A nanobody against a lysozyme inhibitor domain from Nitratireductor arenosus

The surface this nanobody covers is a set of neighbouring strands and their adjoining loops, where hydrophobic and charged side chains lie close together. It belongs to a C-type lysozyme inhibitor domain-containing protein from Nitratireductor arenosus. All structures and effects on binding described here are computed, and none is measured.

Target sequence: MADGSGADAGRASAPRGKATYRCDDGARMAVENRGASVIVTVDDSAPIILPASPADSRIRYGAPPYALLLDRNEALLMKSGAAPNTCRR

Starting nanobody: QVQLVESGGGLVQAGGSLRLSCAASGSTLSIYIVGWYRQAPGKQREVVATSTIDGSLYYADSVKGRFTISRDNDKNTVDLQMNNLKPEDTADYYCRAINTASYLGFRSYWGQGTQVTVSS

Predicted starting complex, target first:
Amino acid sequence: MADGSGADAGRASAPRGKATYRCDDGARMAVENRGASVIVTVDDSAPIILPASPADSRIRYGAPPYALLLDRNEALLMKSGAAPNTCRR
Amino acid sequence: QVQLVESGGGLVQAGGSLRLSCAASGSTLSIYIVGWYRQAPGKQREVVATSTIDGSLYYADSVKGRFTISRDNDKNTVDLQMNNLKPEDTADYYCRAINTASYLGFRSYWGQGTQVTVSS
Repeated sequence: MADGSGADAGRASAPRGKATYRCDDGARMAVENRGASVIVTVDDSAPIILPASPADSRIRYGAPPYALLLDRNEALLMKSGAAPNTCRR
Repeated sequence: QVQLVESGGGLVQAGGSLRLSCAASGSTLSIYIVGWYRQAPGKQREVVATSTIDGSLYYADSVKGRFTISRDNDKNTVDLQMNNLKPEDTADYYCRAINTASYLGFRSYWGQGTQVTVSS
């Protein structure tokens, strides 16, 4: 387990590496958490690389048109012009 | 933090109209992404329409051109005007507010729902 986040006690964070979420719209979302960035794949779509935004965040990732917020076992995926999508692991 | 109460559901004939309203208390909706969702029996909840804080709108394909989401910040409400209703629109309708400004993630709040039945 590659997890250096013990100093952030009480903060919600996803562990590094891959996790699979089930989303409210029925999609599967795979997230590879690299710390300073995440790789997001929804169903069979092309992977999307999102940097932490701000750069020191480990729960907020985004590059237009996307944003991903991580909160414990939940994630909120946002895209301009689309509904926000809540996903759970 | 925010409490949401839906109203306006009921029985309506196909082709008819209903206006759903979601009243918020405890916080102002102006700082939330808001939306309407629905769930028919035996199906997963699906998004119907959403409005971002900056006013960008989303509609599911099945309701485009028939449904309109709107905010009223003075009344602290978000409404869904539903026109040309079809039996397929029969569902429980839920209001949702999402706060994305939290330093520690996001928070989502749901109302208890209002039932819409569209008869043919």

Residues are numbered sequentially along each chain, without an antibody numbering scheme. At the start, the binder's CDR3 lies on the strands: F106 packs against target L69, D71, E74, A75, L76 and T86, and the backbones of T100 and S102 hydrogen-bond to target R60. Binder V47, T50 and Y58 cover the target loop from A82 to P84. Each candidate alters the running best and is compared with it.

1. T100W brings a large predicted loss. In CDR3, the threonine packs on target L69 while its backbone bonds to R60. With tryptophan there is no reliable pose, which suggests that the indole is too bulky for this spot.

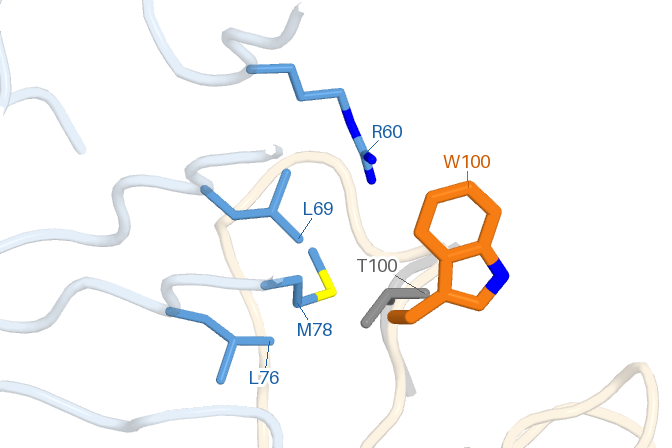
T100W laid onto the earlier pose near target R60 and L69, with the old side chain gray, the new one orange and target residues blue. Throughout, dashed lines are the polar contacts of just the one model drawn; only those that persist from model to model count as bonds in the text.

2. Y103H with F106E gives a large predicted loss. Binder Y103 only grazes target I59 and R60, whereas F106 is the centre of the packing, and the candidate finds no dependable pose. A carboxylate beside target leucines and the acidic D71 and E74 is the likelier cause, although the changes are not separated.

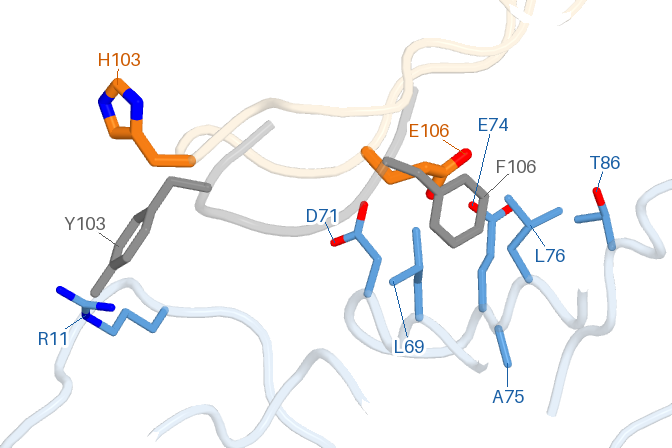
Y103H and F106E laid onto the earlier pose, with target L69, D71, E74 and L76.

3. S102N and Y103K together yield a predicted gain and enter the running best. Asparagine keeps the backbone hydrogen bond to target R60, and lysine brushes I59 and R60 as tyrosine does. These unchanged contacts neither explain the gain nor show which change supplies it.

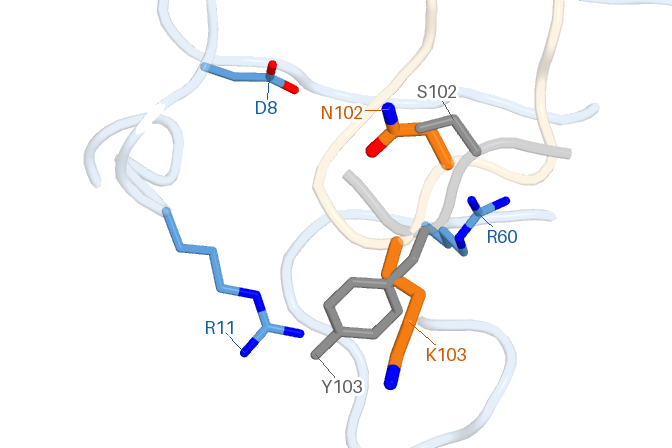
S102N and Y103K with target D8, R11 and R60.

4. For N102G with R107K, the result is a predicted loss. The backbone bond from position 102 to target R60 survives, binder G105 adds another, and neither residue at 107 makes a steady contact. The contacts offer no reason, though glycine may loosen CDR3.

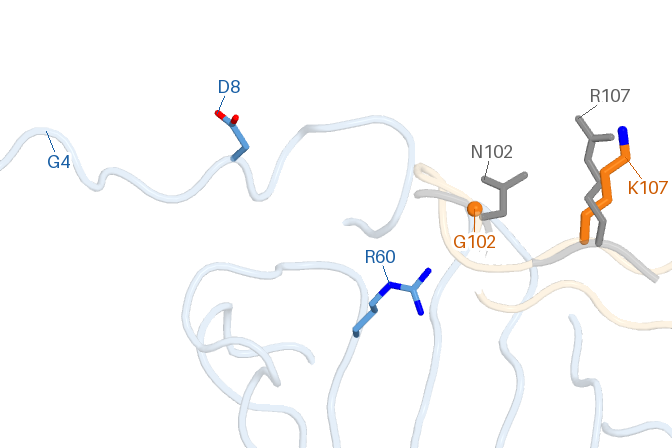
N102G and R107K with target G4, D8 and R60.

5. Y58D, in CDR2, leads to a predicted loss. The tyrosine rests on target A82 and A83; aspartate instead hydrogen-bonds to S80 and the backbone of G81. The pose shifts, adding some packing elsewhere but breaking the bonds from binder T100 and N102 to target R60, and from binder R96 to target T86. The local additions apparently cannot repay that cost.

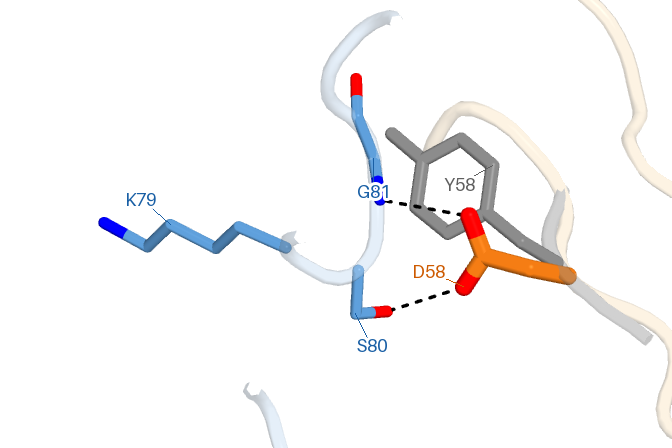
Y58D with target K79, S80 and G81, the old binder laid onto the new pose.

6. T100Q produces a large predicted loss. Threonine here packs on target L69 and M78 and bonds through its backbone to R60, while glutamine leaves the pose uncertain. As with tryptophan, a longer side chain seems to fit poorly.

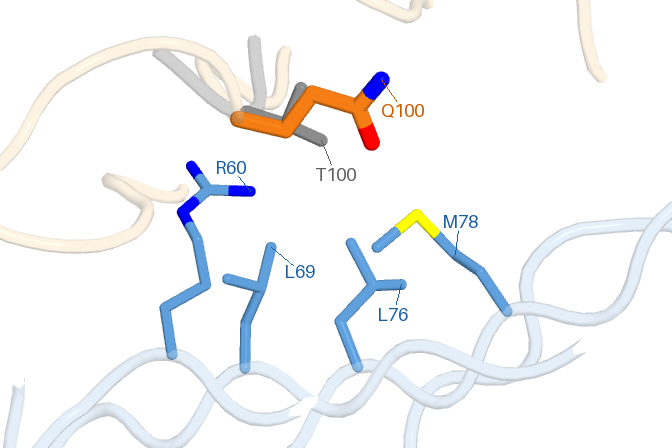
T100Q with target R60, L69, L76 and M78.

7. With G105M comes a large predicted loss. This CDR3 glycine skims target I59, R60 and L69 to D71, and methionine leaves no credible pose. The loop may pass too close to the target to admit a side chain.

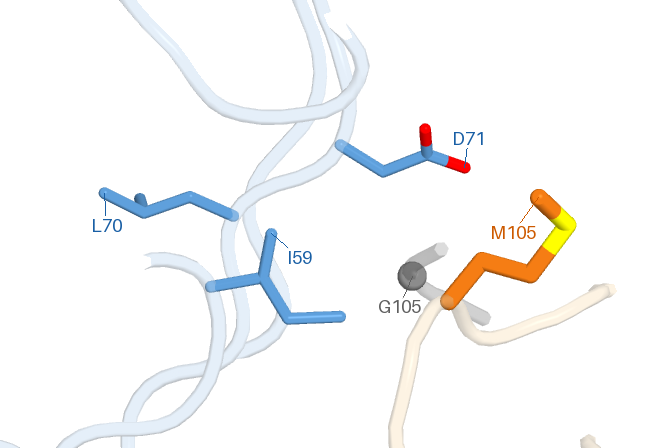
G105M with target I59, L70 and D71.

8. G105I also ends in a large predicted loss. The glycine's light contacts again give way to an unresolved pose. Since both a flexible and a branched side chain fare badly, the position probably needs glycine's small size or its backbone freedom.

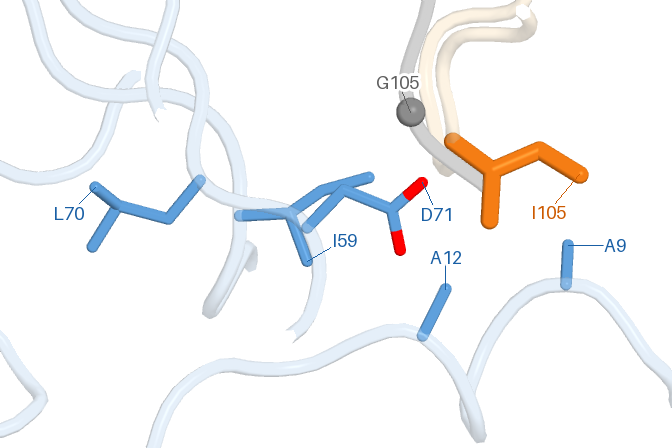
G105I with target I59, L70 and D71.

9. Pairing I98V with L104Q causes a large predicted loss. Binder I98 packs on target P84, but the shorter valine only grazes L76. At 104, glutamine retains leucine's faint contacts with target I59 and D71. The pose moves, and binder R107 gains a salt bridge to D71. Reduced hydrophobic contact may be responsible, but neither change is tested alone.

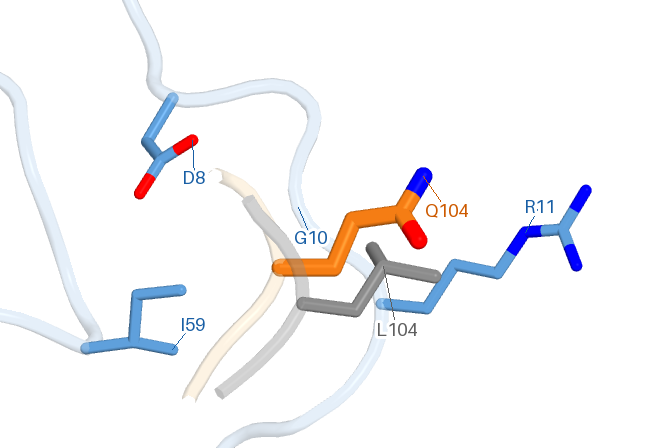
L104Q with target D8, G10, R11 and I59.

10. T50V and F106A amount to a large predicted loss. Beforehand, binder T50 packs on target P84 and F106 on the strands; afterwards no pose can be trusted. Valine is about the size of threonine, whereas alanine removes a whole ring, so suspicion falls mainly on F106A.

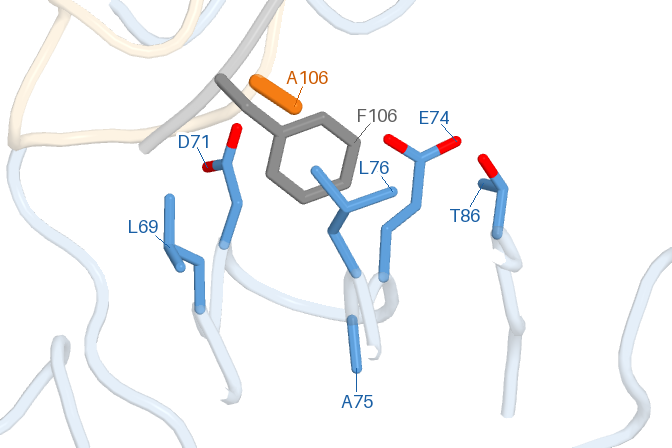
F106A laid onto the earlier pose, with target L69, D71, E74, A75 and L76.

11. I31G with S108I delivers a predicted gain, and both are carried forward. Position 31, in CDR1, has no steady contact before or after. At the end of CDR3, isoleucine packs on target T86, where serine makes no lasting contact. Binder F106 also gains a backbone hydrogen bond to target D71, while I98 loses its packing on P84. The added contacts plausibly help, but the credit belongs to the pair.

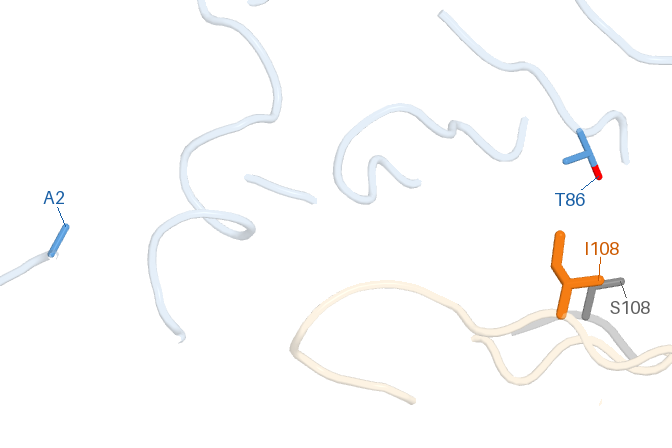
S108I with target A2 and T86.

12. T50D plus T100R results in a large predicted loss. The two threonines pack on target P84 and L69 respectively, and their replacements give no convincing pose. Both put charge against nonpolar surface, and arginine also brings bulk and a like charge near target R60. Either change could suffice.

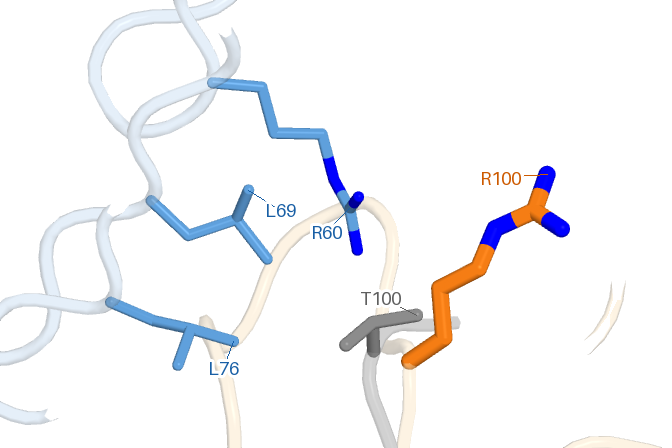
T100R laid onto the earlier pose, with target R60, L69 and L76.

13. G105N and I108F incur a large predicted loss. The glycine lies lightly against the target and I108 packs on target T86, but the candidate has no settled pose. The earlier results at 105 could account for this, so the effect of phenylalanine at 108 remains unknown.

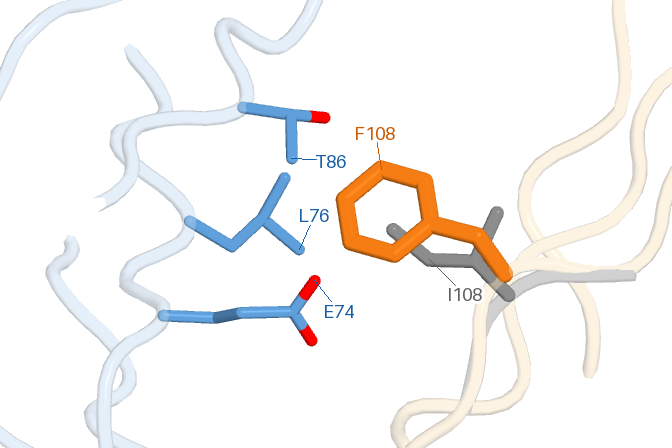
I108F laid onto the earlier pose, with target E74, L76 and T86.

14. F106W registers a large predicted loss. Tryptophan packs on the same target residues as phenylalanine: L69, D71, E74, A75 and L76. It gains a hydrogen bond to the backbone of L69, but the binder's backbone bond to D71 disappears. That exchange hardly explains so large an effect; the bigger ring may sit less comfortably.

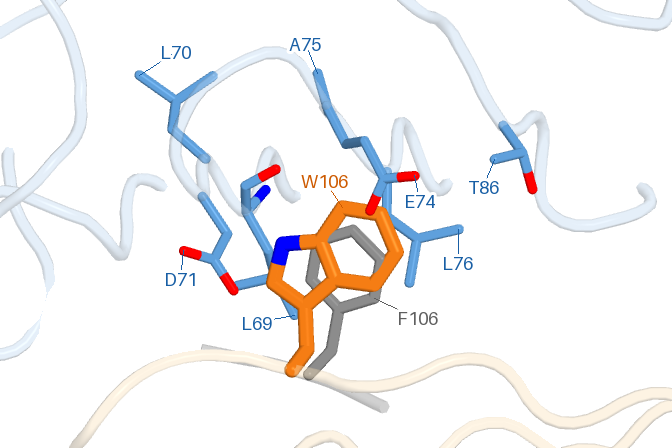
F106W with target L69, D71, E74, A75 and L76.

15. T52N makes a predicted gain and joins the running best. This CDR2 threonine has no steady contact, whereas asparagine hydrogen-bonds to the backbone of target A82. Binder D54 now bonds to target S80, and binder I33 packs on target M78 and P84. The amide's longer reach appears to secure the loop and help its neighbours into place.

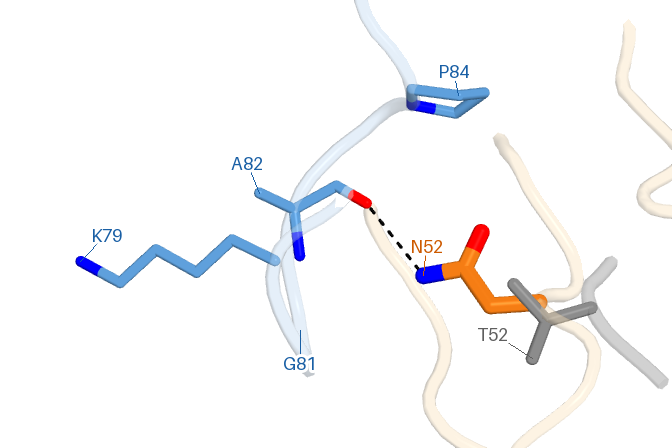
T52N with target K79, G81, A82 and P84.

16. L104D with F106D shows a predicted loss. Position 104 trades slight contact with target I59 and D71 for slight contact with R11, and position 106 gives up all its packing and its backbone bond. In the shifted pose, binder T100 leaves target L69 and binder R107 nears the like charge of target R11, despite new contacts with S80 and R60. Losing the ring probably matters, although the setback is smaller than for the other candidates that replace it.

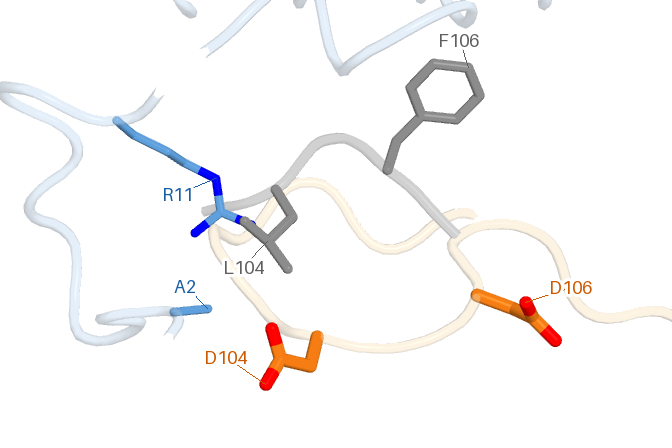
L104D and F106D with target A2 and R11, the old binder laid onto the new pose.

17. Y58T and K103Y bring a large predicted loss. Threonine still packs on target A82 and A83, and the restored tyrosine at 103 barely meets I59 and R60. However, binder V47 leaves target A83, binder S56 loses its bond to the backbone of target G81, and binder D54 switches from target S80 to that backbone. The ring at 58 may support this arrangement, though K103Y could share the blame.

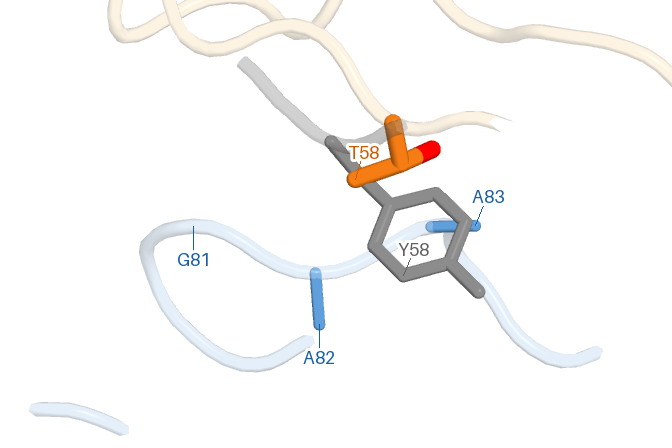
Y58T with target G81, A82 and A83.

18. D54S with S56T comes out as a predicted loss. The original CDR2 residues hydrogen-bond to target S80 and the backbone of G81, and neither replacement holds a steady contact. The bond from binder N52 to target A82 also goes, as does the packing of binder I33 on target M78. These contacts seem to depend on one another.

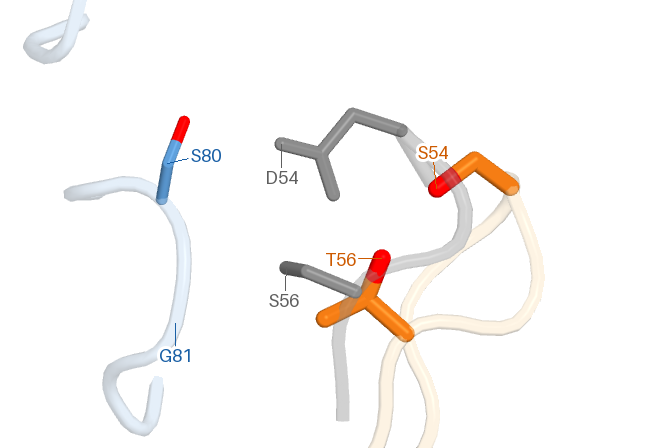
D54S and S56T with target S80 and G81.

The best design overall is candidate 15, carrying I31G, T52N, S102N, Y103K and S108I. It represents a large predicted gain over the start, and its interface is modelled with confidence.

Final nanobody: QVQLVESGGGLVQAGGSLRLSCAASGSTLSGYIVGWYRQAPGKQREVVATSNIDGSLYYADSVKGRFTISRDNDKNTVDLQMNNLKPEDTADYYCRAINTANKLGFRIYWGQGTQVTVSS

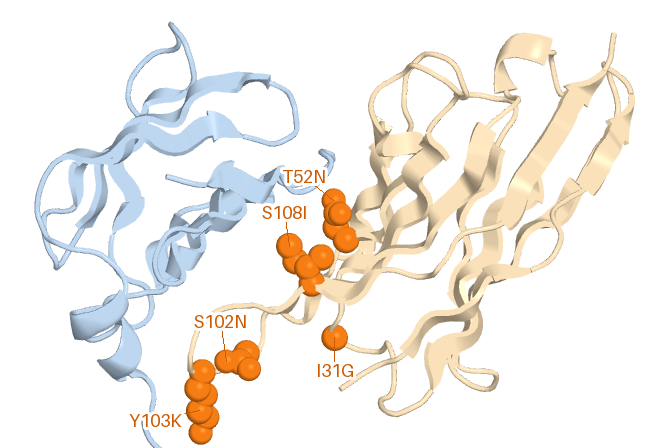
The final complex, with the target pale blue, the binder pale orange and the side chains that differ from the start as orange spheres.

On the target's strands, the predictions favor a closely fitted CDR3. They prefer phenylalanine at binder position 106, against target L69, L76 and their neighbours; a compact threonine at 100, beside target R60 and L69; and glycine at 105. Binder I98 packs on target L76 and P84, I108 covers target T86, and R107 forms a salt bridge with target D71, though close to the like charge of R72.

On the target loop from S80 to P84, the predictions favor short polar side chains, N52, D54 and S56, that hydrogen-bond to S80 and the exposed backbone. Around them, binder I33, V47, T50 and Y58 supply the packing. Changes to avoid are larger side chains at 100, any side chain at 105, and replacing the rings at 58 and 106. A new hydrogen bond is no assurance of a predicted gain when it comes at the expense of existing contacts.